Engineer: Which two sequences do we start from?

Analyst: The target is a DUF721 domain-containing protein from Candidatus Amoebophilus, possibly just one domain of it: MYHREPTAINQLVKKLIEQSPHRHKLEEASIIDAWYRIMPTIVKRRTEQIYVRQNKVFVKLNSAPLRQELQNTKHQILKMLQPYVIDYTIVDILFTV
The binder is a nanobody, numbered sequentially along the chain: QVQLQESGGGLVQAGGSLRVSCAASGRTFSRYTMAWFRQAPGKEREFLAAMTSSGSTKYGDSVRGRFTISRDYAKNSVDLQLDGLRPEDTAVYYCAAVNFPLAPRYRGLYDYWGQGTQVTVSS

Predicted structure:
């Protein structure tokens, strides 16, 4: 797994993403990829489902104490995910059962 | 492969102080959050303190103001200074680590654990 901080995206790649008719899907996929890159091993193993909808990240976790821990720190997790997208604002993370 | 080894436990009278230390080997934990937990007989492991790689600290409510966490990044170690010890502080003290920039309180998020060091506080 890469330890690298969010990739510095060059100007050409930025322009290609911004002009893509599928821009939202590319940004949403980047958020999901970032989740699996930055979260601890146990969180990744307990993630049953993750998807992005209406600028919100939905995460289905199959562990109540894990869900509670992440809910208590969700604003910090939001800040950790935001650098992985270019022109896309993540407004919330919702942890479900 | 990777080991955390606690030391510095022992017997101390109530009101006393003790310093427990955790040495890491097998890898550098400079980007890891390191934490201390304890476990008394018949109880679940309780969060005591953590320090992130950036130096931010968190403390458990039961030990706030009495325990102090410190790190030596060059020595790959973390210490917990235990002051104002009470008989209810008697427990096995565990060091833990996770590759994560936050300081979780839930023991289930920590990937690496030591074998523990016994601290016994007599009245």
């Amino acid at each position: 797994m890469y330890h690298r901080e969010p990739t510095a995206i060059n100007q050409l790649v930025k322009k290609l993403i911004e002009q893509s008719p599928h821009r939202h899907k590319l940004e949403e996929a980047s958020i999901i990829d970032a989740w699996y890159r930055i979260m601890p091993t146990i969180v990744k193993r307990r993630t049953e489902q993750i998807y992005v909808r209406q600028n919100k990240v939905f995460v289905k976790l199959n562990s109540a104490p894990l869900r509670q821990e992440l809910q208590n720190t969700k604003h910090q997790i939001l800040k950790m995910l935001q650098p992985y997208v270019i022109d896309y604002t993540i407004v919330d993370i919702l942890f479900t059962v | 492969q990777v080991q955390l080894q606690e030391s510095g436990g022992g017997l101390v009278q109530a009101g006393g102080s003790l310093r427990v230390s955790c040495a890491a080997s097998g890898r550098t934990f400079s980007r890891y959050t390191m934490a201390w937990f304890r476990q008394a007989p018949g109880k679940e492991r309780e969060f005591l303190a953590a320090m992130t790689s950036s130096g931010s600290t968190k403390y458990g409510d039961s030990v706030r103001g009495r325990f102090t966490i410190s790190r030596d990044y060059a020595k790959n170690s973390v210490d917990l200074q235990l002051d104002g010890l009470r008989p209810e502080d008697t427990a096995v003290y565990y060091c833990a680590a996770v590759n994560f920039p936050l300081a979780p309180r839930y023991r289930g998020l920590y990937d690496y654990w030591g074998q523990g060091t016994q601290v016994t506080v007599s009245s």

Engineer: Where do they meet?

Analyst: On a largely greasy face of the target. Its helices supply Ile38, Thr41, Ile42, Val43, Pro65, Leu66, Glu69, Leu70, Thr73, Gln76, Ile77 and Met80, and loops add Met39 and Pro40. The binder answers with its third loop, CDR3. Val98, Phe100 and Leu109 pack on Pro40, and Leu109 also reaches Ile42, Leu66 and Glu69. Phe100 touches Met39 and Met80, Pro101 touches Met80, and Leu102 covers Gln76 and Met80. Pro104 and Tyr106 pack against Glu69, Tyr106 also against Pro65, and the backbones of Arg105 and Tyr106 hydrogen-bond to Glu69. The structures are modelled, and every verdict on binding is a prediction drawn from a computed judgment of the interface; whether any design really binds is unknown.

Engineer: Take proline 104 to histidine in CDR3. Is that substitution positive, negative or null for affinity?

Analyst: Negative, most likely, and by a wide margin. Proline 104 packs on the target's Glu69, whereas the model finds no reliable placement for the histidine. A compact, greasy contact gives way to a larger, polar ring, which may suit this spot poorly. The starting design remains the incumbent.

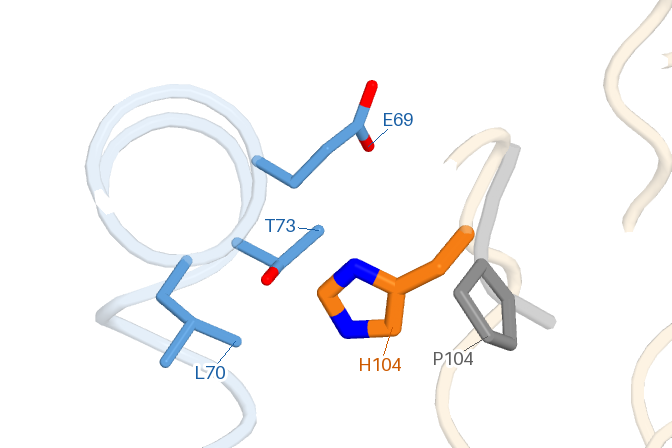
Proline 104 to histidine, with the old side chain in gray, the new one in orange and target residues Glu69, Leu70 and Thr73 in blue. Each close-up shows one of several predicted models, with close polar atoms joined by dashes; the text follows the consensus of the predictions, so the two can differ.

Engineer: If leucine 109 becomes glutamine, do you call the result a stronger or weaker binder?

Analyst: Much weaker, by prediction. Leucine 109 lies against the target's Pro40, Ile42, Leu66 and Glu69. Glutamine's position there is uncertain, so its contacts can't be read. The likely problem is a polar amide facing a mostly greasy patch. The incumbent stands.

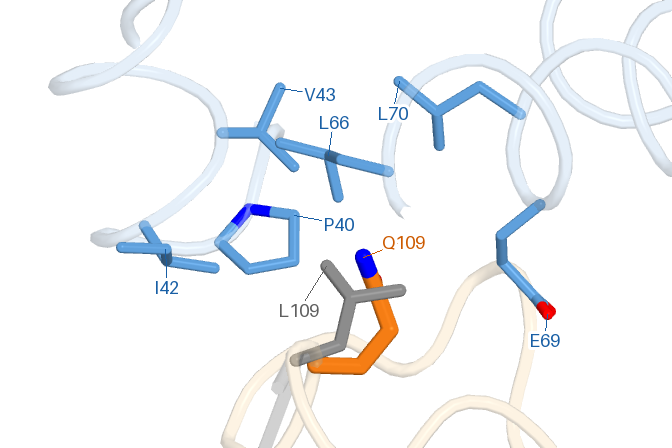
Leucine 109 to glutamine, laid onto the earlier design's pose, near target residues Pro40, Ile42, Val43, Leu66, Glu69 and Leu70.

Engineer: How do you classify phenylalanine 100 to tyrosine: affinity-enhancing, affinity-reducing or neutral?

Analyst: Affinity-enhancing, with a large predicted gain. Tyrosine keeps the packing on the target's Met39 and Pro40 but not on Met80, while the binder's Leu109 picks up Val43. Tyrosine retains the aromatic ring and adds a polar hydroxyl, which may suit this partly exposed edge, though the contacts don't prove it. This variant becomes the incumbent.

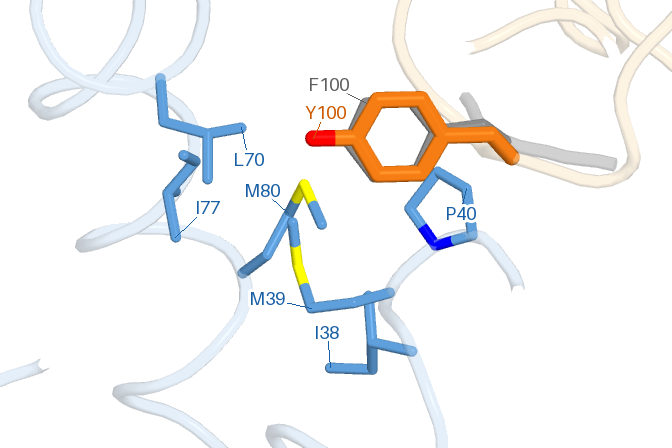
Phenylalanine 100 to tyrosine, with target residues Ile38, Met39, Pro40, Leu70, Ile77 and Met80.

Engineer: Next, aspartate 111 to glutamate, near the end of CDR3. Does it retain, exceed or fall short of the incumbent's binding?

Analyst: It is predicted to exceed it, by a plain margin. Both side chains only graze the target's Thr41, so the contacts don't explain the gain. The substitution keeps the negative charge and lengthens the side chain. It is carried forward with tyrosine 100.

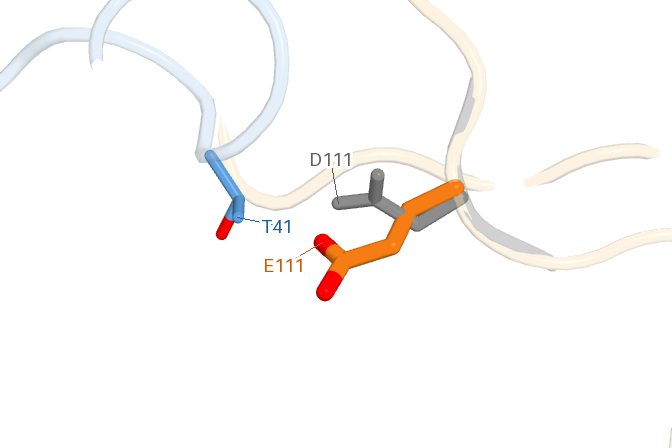
Aspartate 111 to glutamate, with target residue Thr41.

Engineer: I only have budget for variants that improve binding. Does asparagine 99 to tyrosine qualify?

Analyst: It doesn't; binding is expected to go down. Asparagine 99 sits at the rim of the site, just brushing the target's Pro40, and the much larger tyrosine does no more. The added bulk earns no visible packing, but the contacts don't say why it costs affinity. The incumbent is unchanged.

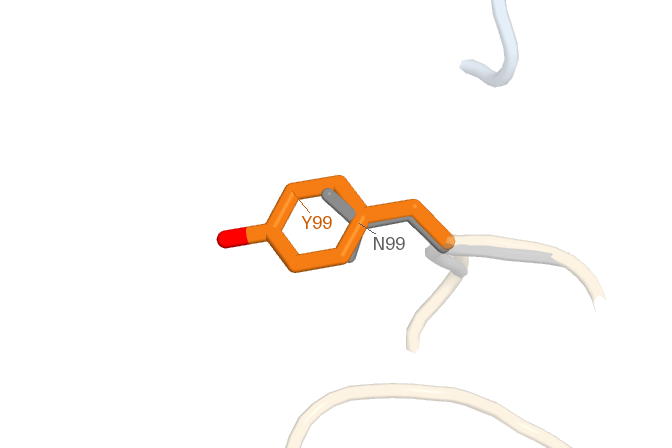
Asparagine 99 to tyrosine, with no target residue close enough to be drawn.

Engineer: Relative to the incumbent, is phenylalanine 29 to alanine a tighter or looser binder?

Analyst: Neither; the predicted affinity is about the same. Residue 29 belongs to CDR1 and makes no lasting contact with the target as either phenylalanine or alanine. Trimming a side chain that isn't engaged would be expected to change little. The substitution isn't adopted.

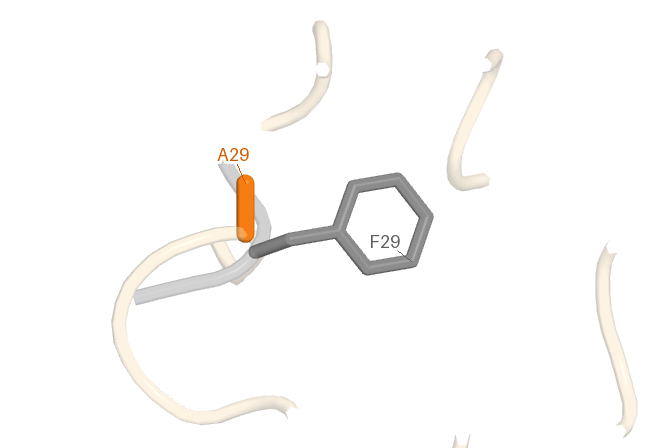
Phenylalanine 29 to alanine, with no target residue close enough to be drawn.

Engineer: Back to CDR3. How do you rate leucine 102 to phenylalanine for affinity?

Analyst: Negative, most likely, and strongly so. Phenylalanine still covers the target's Gln76 and Met80, as leucine does, and Leu109 regains Pro40. However, the hydrogen bond from Tyr106's backbone to Glu69 disappears. The larger ring may push the loop out of its preferred arrangement. Leucine 102 stays.

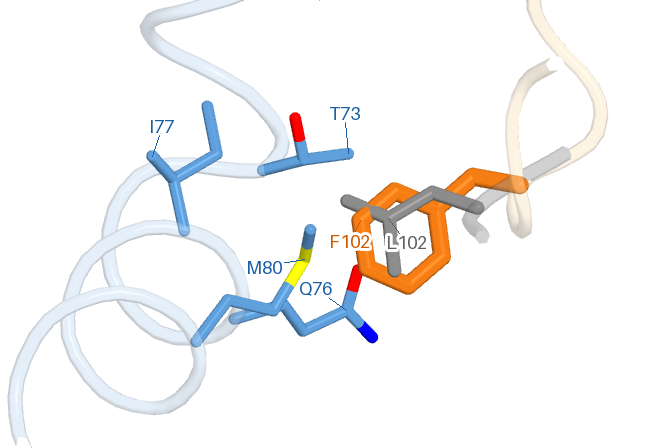
Leucine 102 to phenylalanine, with target residues Thr73, Gln76, Ile77 and Met80.

Engineer: If tyrosine 100 is changed to leucine, is the result stronger or weaker?

Analyst: Weaker, and the predicted drop is large. Tyrosine packs on the target's Met39 and Pro40; leucine has no dependable position. Leucine is greasy but lacks the aromatic ring, which seems to matter here. The incumbent keeps its tyrosine.

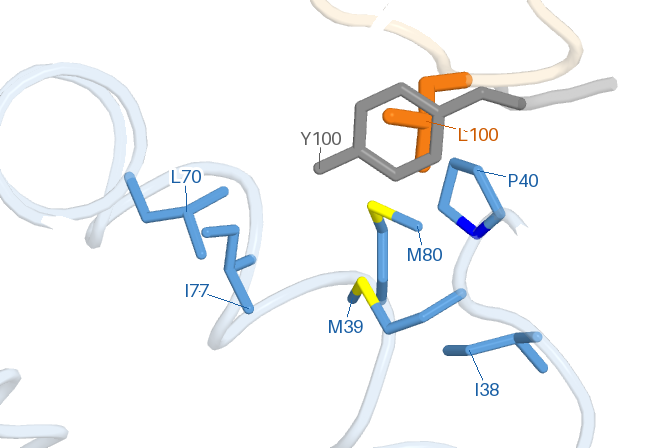
Tyrosine 100 to leucine, with target residues Ile38, Met39, Pro40, Leu70, Ile77 and Met80.

Engineer: Now a pair: tyrosine 100 to histidine with proline 104 to alanine. Enhancing, reducing or neutral?

Analyst: Affinity-reducing, by a large predicted margin. The incumbent has tyrosine 100 on the target's Met39 and Pro40 and proline 104 on Glu69. Neither replacement is placed with confidence. Both shrink the side chain, so lost packing is a plausible cause, but the pair can't show which substitution does the damage. Neither is kept.

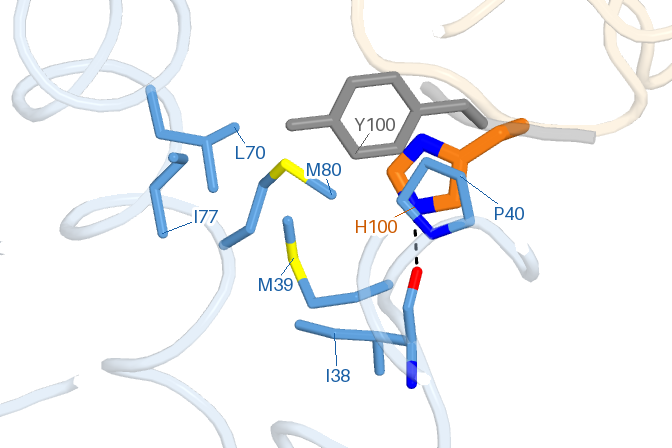
Tyrosine 100 to histidine, with target residues Ile38, Met39, Pro40, Leu70, Ile77 and Met80.

Engineer: Another pair: tyrosine 100 to methionine and proline 101 to tyrosine. Does it retain, exceed or fall short of the incumbent's binding?

Analyst: It falls well short, by prediction. Tyrosine 100 rests on the target's Met39 and Pro40, and proline 101 on Met80; the model is unsure where either new side chain goes. Methionine gives up the aromatic ring and tyrosine 101 adds bulk. Either could hurt, and their shares can't be separated. The incumbent holds.

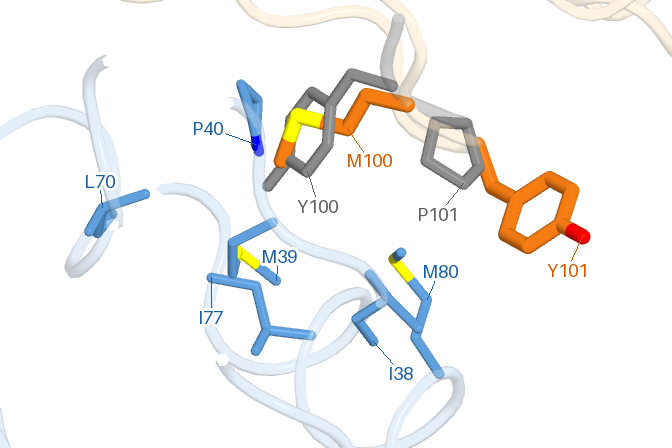
Tyrosine 100 to methionine and proline 101 to tyrosine, with target residues Ile38, Met39, Pro40, Leu70, Ile77 and Met80.

Engineer: My budget still covers only improvements. Does leucine 109 to phenylalanine qualify?

Analyst: It doesn't; predicted binding is flat. In the incumbent, leucine 109 packs on the target's Val43, Leu66 and Glu69. Phenylalanine keeps all three and adds Pro40 and Leu70. The greasy patch seems to accept the larger ring, yet the extra contacts bring no predicted benefit. Leucine remains.

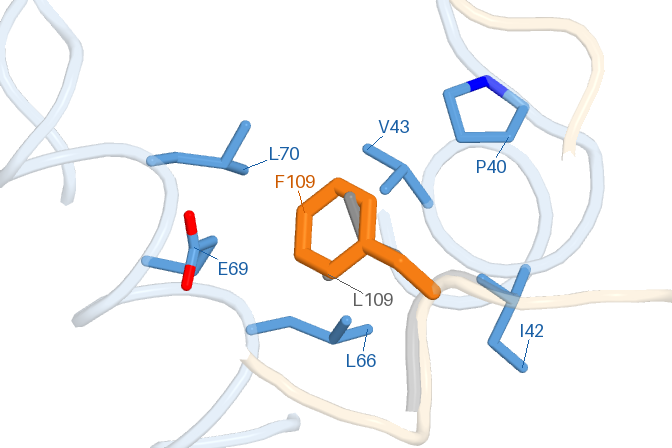
Leucine 109 to phenylalanine, with target residues Pro40, Ile42, Val43, Leu66, Glu69 and Leu70.

Engineer: And next door, glycine 108 to phenylalanine: tighter or looser than the incumbent?

Analyst: Looser, by a plain predicted margin. Glycine 108 only skims the target's Ile42, and so does phenylalanine, although neighboring Leu109 gains a contact with Ile42. A bulky ring replacing the smallest residue may disturb the loop without gaining a grip of its own. Glycine stays.

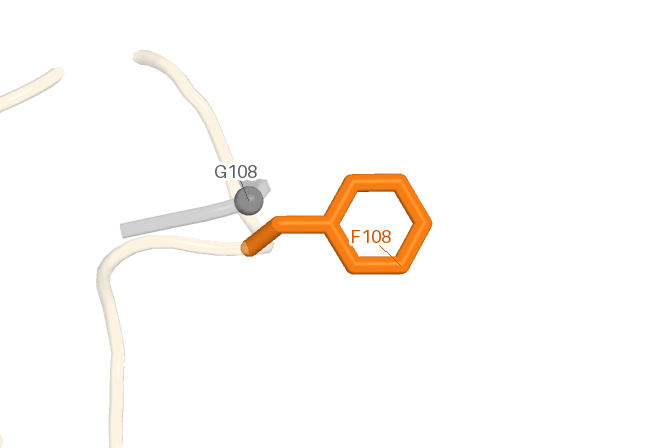
Glycine 108 to phenylalanine, with no target residue close enough to be drawn.

Engineer: Consider leucine 102 to proline together with tyrosine 106 to lysine. Positive, negative or null?

Analyst: Negative, most likely, and heavily. Leucine 102 covers the target's Gln76 and Met80. Tyrosine 106 packs on Pro65, Leu66 and Glu69, and its backbone hydrogen-bonds to Glu69. Neither new residue has a trustworthy pose. Losing leucine's reach and tyrosine's ring could both contribute, but the pair doesn't divide the blame. Both original residues stay.

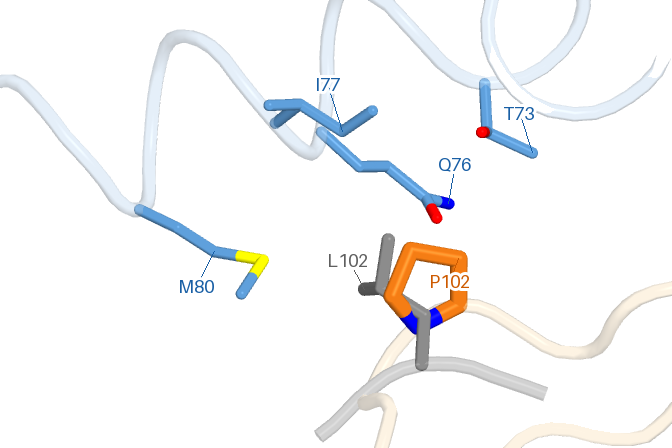
Leucine 102 to proline, with target residues Thr73, Gln76, Ile77 and Met80.

Engineer: If leucine 102 becomes valine instead, is the binder stronger or weaker?

Analyst: Much weaker, by prediction. Valine keeps the target's Gln76 and touches Thr73, but gives up Met80. Elsewhere, Tyr100 reaches Met80 and Leu109 gains Pro40 and Ile42, so the loop's contacts shift without a predicted payoff. Valine is shorter and may not fill leucine's place. The incumbent is unchanged.

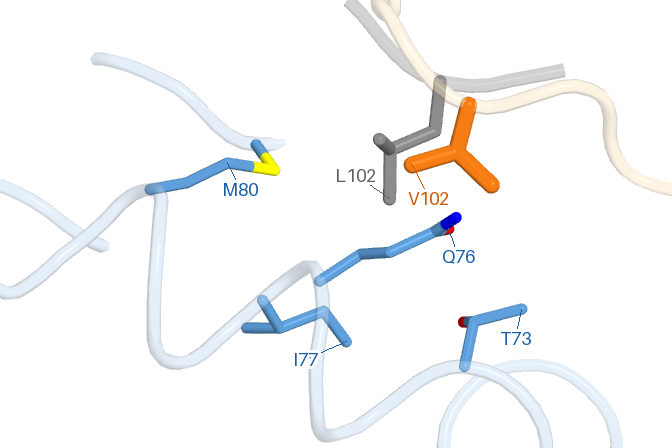
Leucine 102 to valine, with target residues Thr73, Gln76, Ile77 and Met80.

Engineer: How do you classify leucine 102 to glycine plus tyrosine 106 to phenylalanine?

Analyst: Affinity-reducing, with a large predicted loss. Glycine 102 merely grazes the target's Thr73, giving up Gln76 and Met80. Phenylalanine 106 keeps Leu66 but loses Pro65, Glu69 and the backbone hydrogen bond. Tyr100 gains packing on Glu69 and hydrogen bonds to Glu69 and Thr73, seemingly not enough to compensate. Glycine's missing side chain is a likely contributor, but the two effects remain entangled. Neither is adopted.

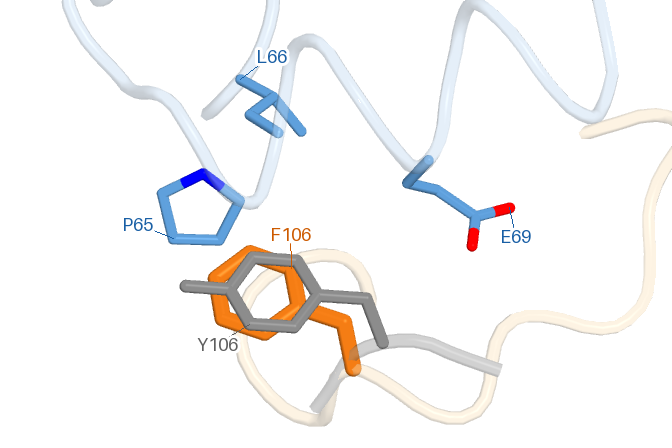
Tyrosine 106 to phenylalanine, with target residues Pro65, Leu66 and Glu69.

Engineer: Does proline 104 to phenylalanine retain, exceed or fall short of the incumbent's binding?

Analyst: It is predicted to fall far short. Phenylalanine keeps proline's contact with the target's Glu69 and adds Leu70; Tyr100 gains Met80 and Leu109 gains Ile42. Yet Tyr106's backbone loses its hydrogen bond to Glu69. The large ring probably crowds this spot, making more contacts at the expense of the loop's arrangement. Proline stays.

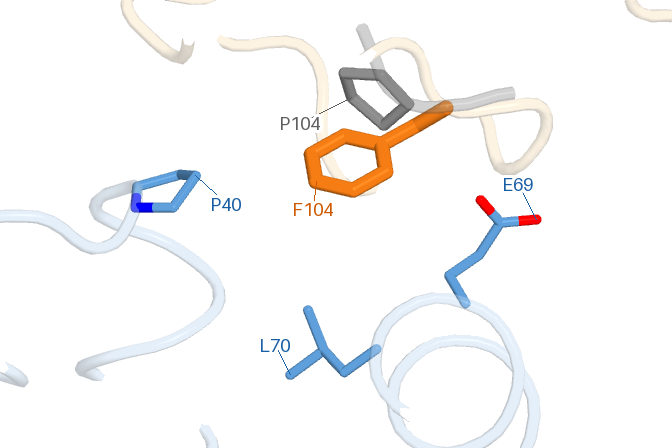
Proline 104 to phenylalanine, with target residues Pro40, Glu69 and Leu70.

Engineer: Proline 101 to glycine with leucine 109 to isoleucine: does that pair earn a place in the budget?

Analyst: It qualifies; binding is predicted to go up, by a plain margin. Glycine 101 only brushes the target's Met80, where proline packs. Isoleucine 109 keeps Val43 and Leu66 and gains Pro40 and Ile42, but loses Glu69. Its greasy side chain suits that patch, though the pair leaves the source of the gain open. Both substitutions join tyrosine 100 and glutamate 111 in the new incumbent.

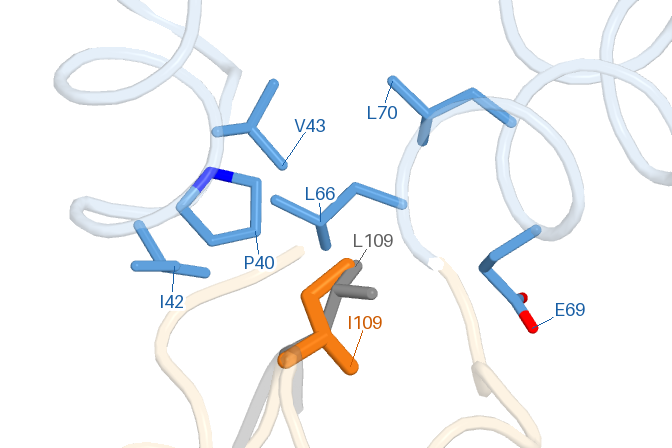
Leucine 109 to isoleucine, with target residues Pro40, Ile42, Val43, Leu66, Glu69 and Leu70.

Engineer: Relative to that incumbent, is glutamate 111 to threonine tighter or looser?

Analyst: Looser, and by a lot, according to the prediction. Glutamate barely meets the target's Thr41, and threonine's placement is unclear. Threonine removes the negative charge that aspartate and glutamate share, which may be what matters, although no contact shows how. Glutamate stays.

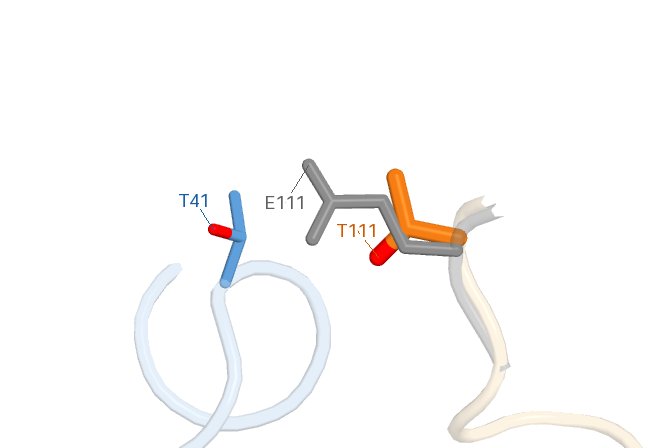
Glutamate 111 to threonine, laid onto the earlier design's pose, with target residue Thr41.

Engineer: How do you rate asparagine 99 to valine?

Analyst: Negative, most likely, with a large drop. Asparagine's touch on the target's Pro40 is slight, and valine can't be positioned confidently. Valine loses the polar amide, but so little contact is involved that the cause stays open. Asparagine is retained.

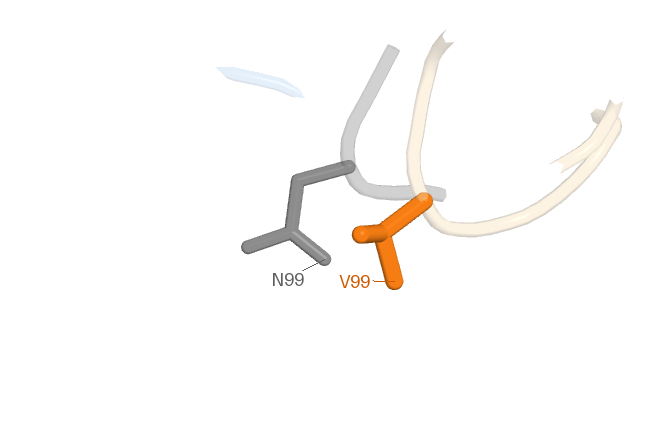
Asparagine 99 to valine, with no target residue close enough to be drawn.

Engineer: So which design comes out best overall?

Analyst: The incumbent with tyrosine 100, glycine 101, isoleucine 109 and glutamate 111, predicted to bind far better than the starting design: QVQLQESGGGLVQAGGSLRVSCAASGRTFSRYTMAWFRQAPGKEREFLAAMTSSGSTKYGDSVRGRFTISRDYAKNSVDLQLDGLRPEDTAVYYCAAVNYGLAPRYRGIYEYWGQGTQVTVSS

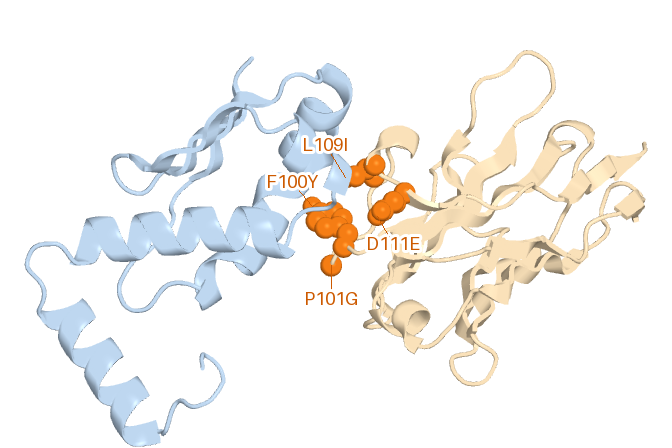
The whole complex, with the target in pale blue, the binder in pale orange and the side chains that differ from the start as orange spheres.

Engineer: What does this target want from a binder?

Analyst: The predictions favor a CDR3 with a few well-sized anchors. At 100, they favor tyrosine over phenylalanine, against the target's Met39 and Pro40; leucine does badly there. At 102, leucine suits Gln76 and Met80, while phenylalanine and valine both lose heavily. At 109, use a greasy side chain against Pro40, Ile42, Val43 and Leu66: leucine and phenylalanine rank alike, isoleucine appears in an improved pair, and glutamine fails.

Engineer: And around Glu69?

Analyst: Keep proline 104, since histidine and phenylalanine are both predicted to be costly. Keep tyrosine 106 and the backbone hydrogen bonds from 105 and 106, though residue 106 is only tested within pairs. At 111, keep an acid, preferably glutamate. Leave asparagine 99 and glycine 108 alone. Glycine 101 is acceptable alongside isoleucine 109, but its own effect is unknown. Above all, avoid judging a substitution by added contacts alone: several variants gain them here without any predicted gain in affinity.